Designing a nanobody against a bacterial tyrosine recombinase domain

The target, from a bacterial Tyr recombinase domain-containing protein, has this sequence: MPKVDRNGQAAVLQVDDLDRVFAQLPQPHRLIFQIAYYTAARIGEVVQLQAEDVLKSHLVYRAQNTKTKRTREVAIAPPLRKLLDQAQLPRSGYLFPGRFGWHLTTRACDKALREAVDYLGIRGVSTHSFRRSLLTYLHFEKGHSLRTLQQITQHQDIGNLAKYLEVGKLEADEALRSAWE

The binder, a nanobody of 125 residues, starts from this sequence: QVQLVESGGGVVQPGRSLRLSCAASGSISNIRAMGWYRQAPGKQRELVASINLVFGPPNYADSVKGRFTISRDNSKNTMYLQMNSLKPEDTAVYYCYAFEAVFDDDLYETEYDYWGQGTQVTVSS

Modelled complex:
């Protein structure tokens, strides 16, 4: 019988819960979290996007705005392209302007998320849930390797990515057990 | 832990000018914007002018456009409000304001609002 350790990390959202959370979020917060989901980005990266960072086929996360201090170009998935094309995004400056010519803050995003998930009664959701949910989907449902996901997220250490996705002994045991069955 | 100290208030006749100063001190490296609010007796505090410390033009309330100019001396960490063509309606306590945004290691942002103690501006005959 498997035992599951809880590491206090953000909840991984199933597709139905993702759709419910997005529907409950007001704009512009909904689009911010949708971009975070489809690009596996931290909210702090998304809120810093500027108009020129949205290219035809890629989003550009500038080095100075990332945790790793490396520029990250992320392919725009078809559902995200549709969302971006439908949005009335600013033609210059920050995509998501806040007070005083600054961008919308991650605290403002977290407040909007908290209100939405409290209304829906969904527990354990944080601003990190969206990035984690996409990476979990890509690894476990679509079978992409951690090395491939590392290229998307630019994790310096593949061990940190594995920990973030809670890849552990149970998964390793199952991989060996199921290989010849 | 940002401290804001205003100066330059006073009593002036209509049509004259004043310049308010706001010196910022303490841990100021994450201040993203600064501005001036005012509060007349019996009224709510209102934004007068603000300036983004990264980029973009200053913002002004409609009632002061063309008369007031906000500026900053980066070398002195001091913000100014030049108030020209003063009217009795400009009589208020003027408060310096600063907006701070601090990123942690996970790029989670926490915002803080800082207020000065206020300086009185009185425009009367």
């Amino acid at each position: 019988m498997p035992k599951v350790d809880r590491n206090g990390q953000a909840a991984v959202l199933q597709v139905d819960d993702l759709d419910r959370v997005f529907a409950q979020l007001p704009q512009p917060h909904r689009l911010i979290f949708q971009i975070a989901y489809y690009t596996a980005a931290r909210i702090g990266e998304v809120v810093q996007l500027q108009a020129e960072d949205v290219l035809k086929s890629h989003l550009v996360y500038r080095a100075q705005n990332t945790k790793t201090k490396r520029t990250r170009e992320v392919a725009i998935a078809p559902p995200l392209r549709k969302l971006l094309d439908q949005a009335q995004l600013p033609r210059s400056g920050y995509l998501f302007p806040g007070r005083f010519g600054w961008h919308l803050t991650t605290r403002a995003c977290d407040k909007a998320l908290r209100e939405a998930v409290d209304y829906l009664g969904i527990r354990g959701v944080s601003t990190h849930s969206f990035r984690r949910s996409l990476l979990t989907y890509l690894h476990f449902e679509k079978g992409h390797s951690l090395r491939t996901l590392q290229q998307i997220t630019q994790h310096q250490d593949i061990g940190n990515l594995a920990k973030y996705l809670e890849v552990g002994k149970l998964e390793a045991d199952e991989a060996l057990r199921s290989a010849w069955e | 832990q940002v401290q804001l100290v205003e100066s330059g208030g006073g009593v002036v006749q209509p049509g004259r000018s004043l310049r308010l100063s706001c010196a910022a001190s303490g841990s100021i490296s994450n201040i993203r914007a600064m501005g001036w609010y005012r509060q007349a007796p019996g009224k709510q505090r209102e934004l007068v002018a603000s300036i983004n410390l990264v980029f973009g033009p200053p913002n002004y309330a409609d009632s002061v456009k063309g008369r007031f100019t906000i500026s900053r001396d980066n070398s002195k960490n001091t913000m100014y409000l030049q108030m020209n063509s003063l009217k009795p309606e400009d009589t208020a306590v003027y408060y310096c304001y600063a907006f701070e945004a601090v990123f942690d290691d996970d790029l989670y942002e926490t915002e803080y609002d800082y207020w000065g103690q206020g300086t009185q501006v009185t425009v009367s005959s």

The site takes in a target loop running from R99 to T105 and the helical residues T106 and R107 just after it, along with R42, G44, E45, Q48, N65 to K67, T127 and H128. Numbering is sequential along each chain and follows no antibody scheme. Every structure here is predicted, and every binding outcome is inferred from those predictions without any measurement.

Each variant is compared with the working design, the best one so far. At the outset this is the starting nanobody, which cannot be placed reliably on the target.

We begin with R32I/E111H, which removes a positive charge from CDR1 and a negative one from CDR3. Neither old residue has a known partner. When the pair is introduced into the working design, predicted binding declines. The variant has no dependable pose either, so contacts cannot explain the loss.

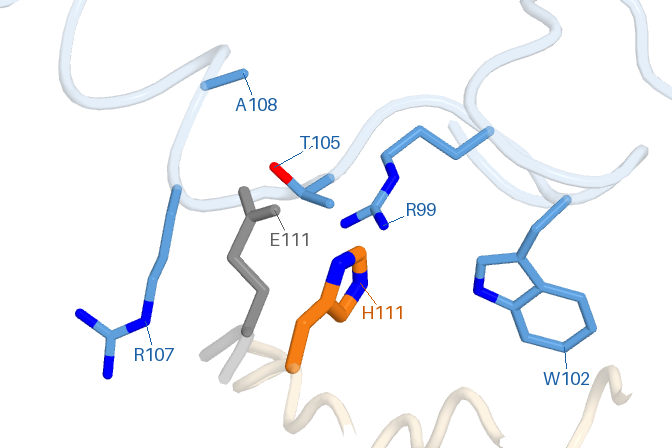
E111H near target R99, T105 and R107, with the old side chain in gray, the new one in orange and target residues in blue. Here and below, any dashes link polar atoms that lie close in one sampled model; the discussion ignores those that don't recur across predictions.

A33G takes the methyl group off a CDR1 alanine whose contacts are unknown. Modelled affinity after A33G stands below that of the working design. The placement remains uncertain, though glycine may make the loop more flexible and costlier to order.

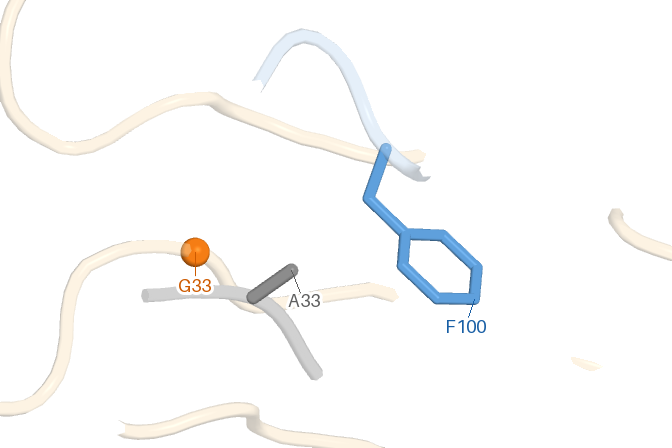
A33G beside target F100.

S50T/E109W enlarges a CDR2 serine and trades a CDR3 acid for a bulky aromatic, again with no contacts to consult. This variant's affinity is estimated to be lower than that of the working design. No clear pose emerges to show which mutation is responsible.

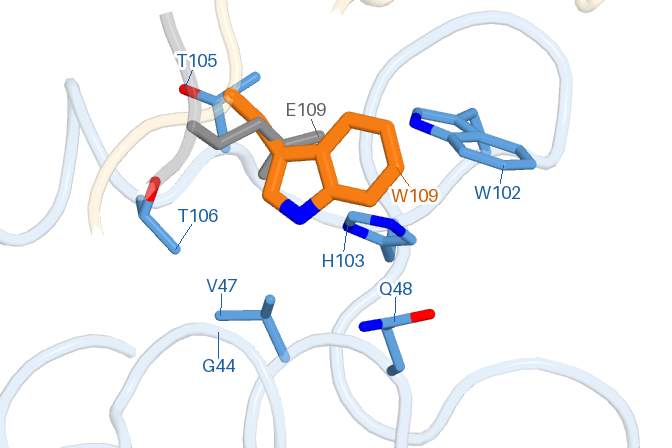
E109W among target Q48, H103, T105 and T106.

R32V/T110V puts valine into both CDR1 and CDR3 of the still unplaced nanobody. The model estimates that the pair diminishes binding. The added hydrophobic groups do not settle the pose, and the cause of the loss stays open.

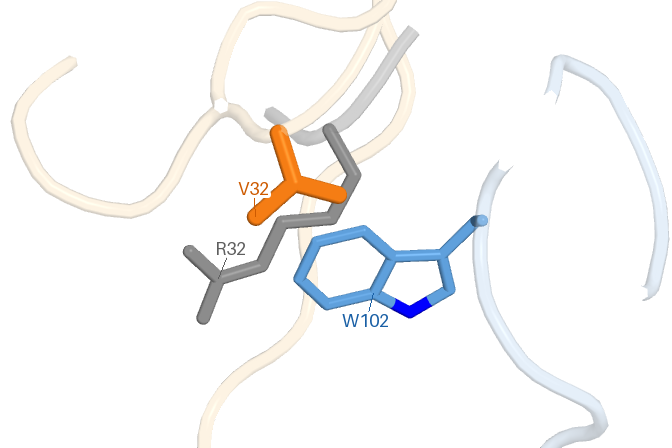
R32V beside target W102.

F99W/Y108D enlarges one CDR3 aromatic and replaces another with a short acid, neither having an established contact. With these mutations, predicted binding improves greatly, and the variant becomes the working design. The nanobody now has a definite pose. Its W99 lies against target F100, W102 and T105, and its D108 forms a hydrogen bond with target H128. The broad indole plausibly anchors it on the aromatic loop while aspartate adds a polar attachment, but this comparison cannot divide the credit.

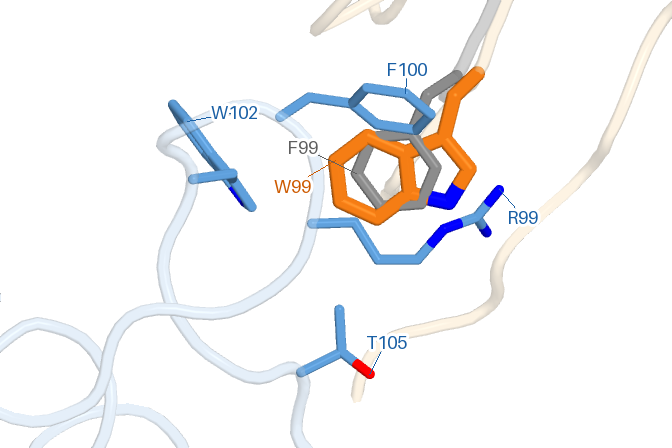
F99W with target R99, F100, W102 and T105.

F103Y/E111L alters two CDR3 contacts. Binder F103 rests on target Q48 and H103, while binder E111 forms a salt bridge with target R99, hydrogen bonds to T105 and lies against T105 and R107. Predicted affinity after the change stands far below that of the working design. The pose is no longer reliable. Leucine can make neither of glutamate's polar interactions, a likely cost, although the new tyrosine hydroxyl may also interfere.

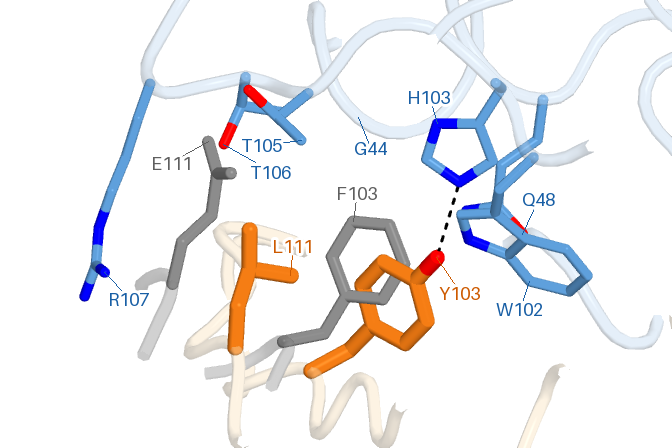
F103Y/E111L with target Q48, H103, T105 and R107.

R32P/Y97E replaces an arginine that leans on target W102 and a tyrosine that hydrogen bonds to target R99 while touching F100. The variant's affinity is estimated to be much lower than that of the working design. It cannot be placed with confidence. Proline may distort CDR1, and glutamate, though opposite in charge to target R99, offers no ring to F100.

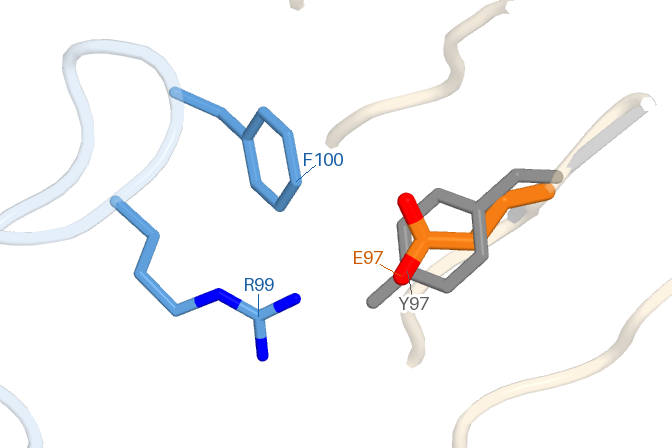
Y97E near target R99 and F100, with the variant laid onto the earlier design's pose.

In V54W/E109S, the old valine touches target W102, and the old glutamate lies along target T105 and T106, hydrogen bonding with the latter. The model estimates that these mutations weaken binding. Binder W54 finds no lasting partner, while S109 keeps the hydrogen bonds to target T106 and adds a backbone one to R107. Binder T110 also reaches target R107, but binder W99 exchanges target T105 for R99, and binder D108 loses its bond to target H128. The new contacts apparently do not repay those lost.

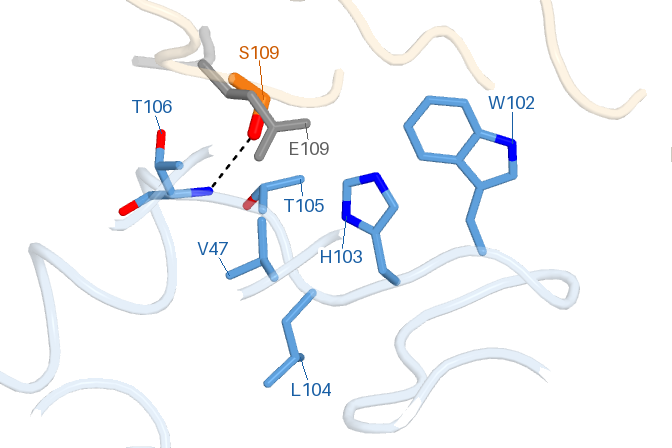
E109S beside the target stretch from W102 to T106.

R32Y/D105Y places tyrosines where the arginine meets target W102 and where the aspartate only grazes target K67. When both enter the working design, computed binding declines sharply. No trustworthy pose remains. Every replacement of binder R32 so far accompanies a loss, which suggests that arginine suits the target's indole ring, but each comes with a second mutation.

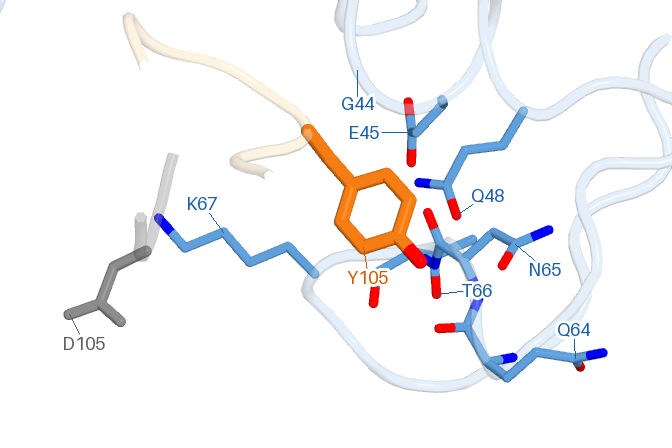
D105Y near target E45, T66 and K67, with the variant laid onto the earlier design's pose.

S50G/E111G strips away a serine side chain that touches target F100 and the glutamate that engages target R99, T105 and R107. Expected affinity falls far below that of the working design. The placement becomes uncertain, as it does with F103Y/E111L. Loss of the acid is a plausible common cause, though two glycines could also loosen the loops.

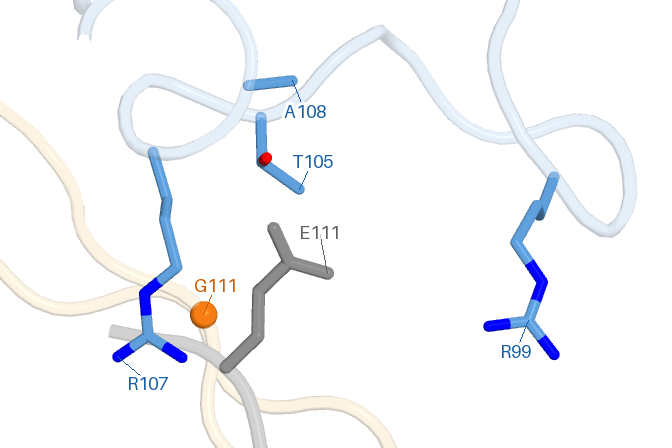
E111G with target R99, T105 and R107.

Y97H changes only the tyrosine that hydrogen bonds to target R99 and sits against F100. This variant's affinity is estimated to be lower than that of the working design. Histidine keeps the contact with target F100 but loses the hydrogen bond, probably because it lacks the reach of the tyrosine hydroxyl.

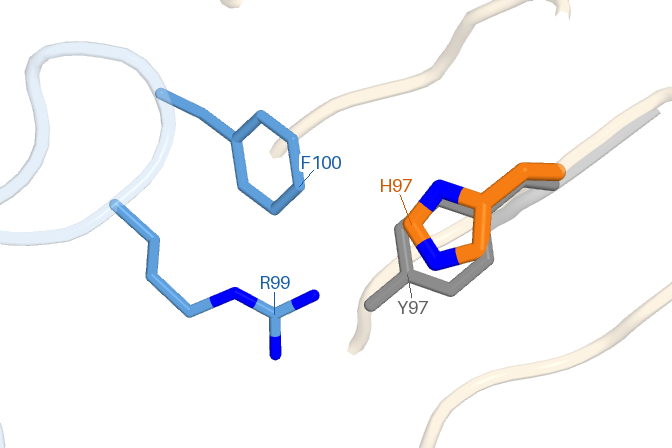
Y97H beside target R99 and F100.

F55L/L107I makes two hydrophobic swaps. Binder F55, in CDR2, merely brushes target Y94, whereas binder L107, in CDR3, nestles among target R42, G44, E45, T66 and K67. The model estimates that the pair diminishes binding. The pose shifts, leaving L55 just touching target G101 and I107 against target K3 and T127. Contacts with target W102 grow, but binder F103 leaves target Q48, and hydrogen bonds to target H128 and T106 are lost. Isoleucine branches closer to the backbone and may fit leucine's niche poorly, although its effect is not isolated.

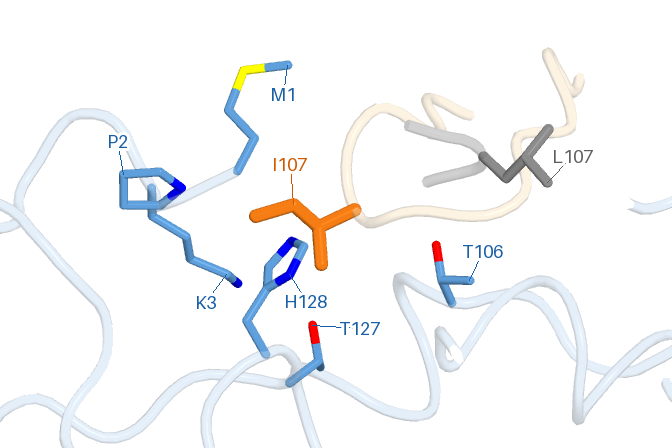
L107I near target K3, T127 and H128, with the old binder laid onto the new pose.

W99R replaces the binder tryptophan that lies on target F100, W102 and T105. When it is introduced, predicted binding drops steeply. This mutation alone is enough to lose the defined pose. Arginine lacks the broad ring and may be repelled by the target's own R99. The starting design, with the smaller phenylalanine here, also lacks a pose, which is consistent with a need for a large aromatic surface.

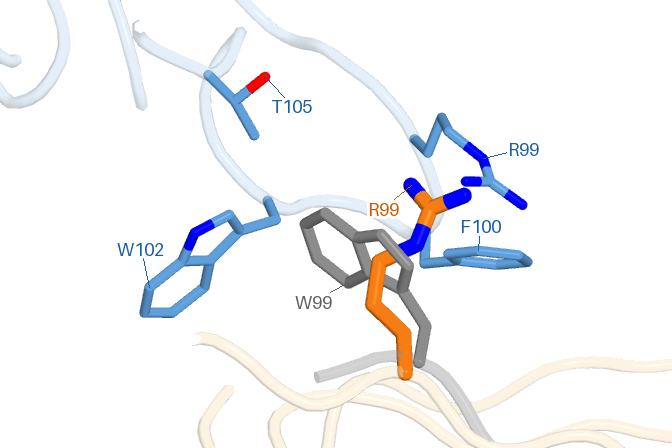
W99R near target R99, F100, W102 and T105, with the variant laid onto the earlier design's pose.

F55S puts a small polar residue in place of the ring that skims target Y94. Modelled affinity after F55S stands above that of the working design, so the mutation is carried forward. Serine makes no persistent contact itself. However, target W102 gains a hydrogen bond with the backbone of binder R32 and a contact with binder N52, and binder D108 settles against target H128. Shedding a little-used hydrophobic group may let the rest of the interface seat better.

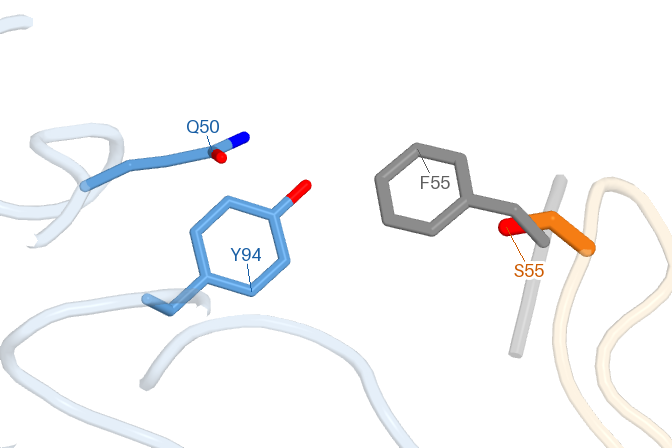
F55S with target Q50 and Y94.

P57E/D113E replaces a CDR2 proline that has no regular target partner and lengthens a CDR3 acid that forms a salt bridge with target R99. The variant's affinity is estimated to be higher than that of the working design, and both mutations are kept. Binder E113 retains the salt bridge, and E57 makes no stable contact. The longer acid may reach more comfortably, or removing proline may relax CDR2, but the contacts do not explain the gain.

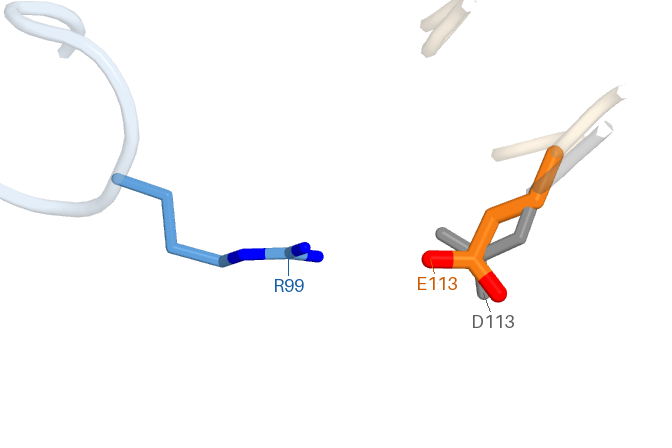
D113E beside target R99.

The best design overall carries F55S/P57E/F99W/Y108D/D113E. It has a confidently modelled interface and is predicted to bind far better than the start. Its sequence is: QVQLVESGGGVVQPGRSLRLSCAASGSISNIRAMGWYRQAPGKQRELVASINLVSGEPNYADSVKGRFTISRDNSKNTMYLQMNSLKPEDTAVYYCYAWEAVFDDDLDETEYEYWGQGTQVTVSS

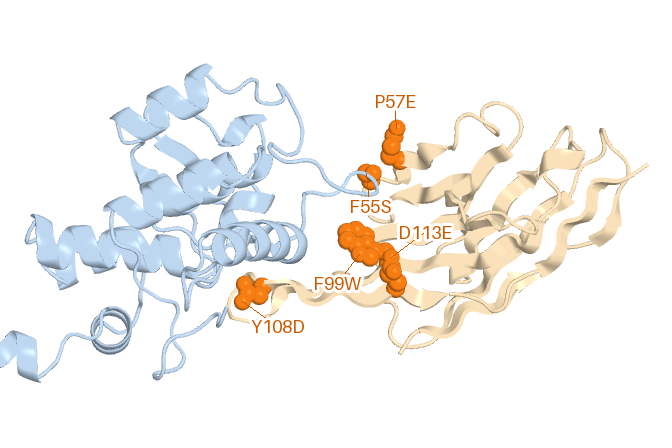
The final complex, with the target in pale blue, the binder in pale orange and the side chains that differ from the start as orange spheres.

The predictions favor, above all, a binder that covers the target's aromatic pair, F100 and W102. Tryptophan at binder position 99 touches both. Around it, binder A33, L47, S50 and Y97 meet target F100, while binder R32, N52 and V54 meet target W102, with N52 also hydrogen bonding to the loop's backbone.

Beside this core, they favor polar and acidic partners. Target R99 takes a hydrogen bond from binder Y97 and a salt bridge from E113. Binder E111, no longer bridged to that arginine in the final design, holds target T105 and R107. Binder D106, D108 and E109 pair with target K67, H128 and T106 respectively. Two hydrophobic residues complete the CDR3 contacts: F103 on target Q48 and H103, and L107 in the niche around target G44 and T66.

At the margin, the predictions prefer a small polar residue at binder position 55. They disfavor arginine at 99, histidine at 97 and glycine at 33. With less certainty, since the evidence comes from paired mutations, they also argue against replacing binder R32 or E109, removing the acid at 111, adding bulk at 54 or changing the shape of L107.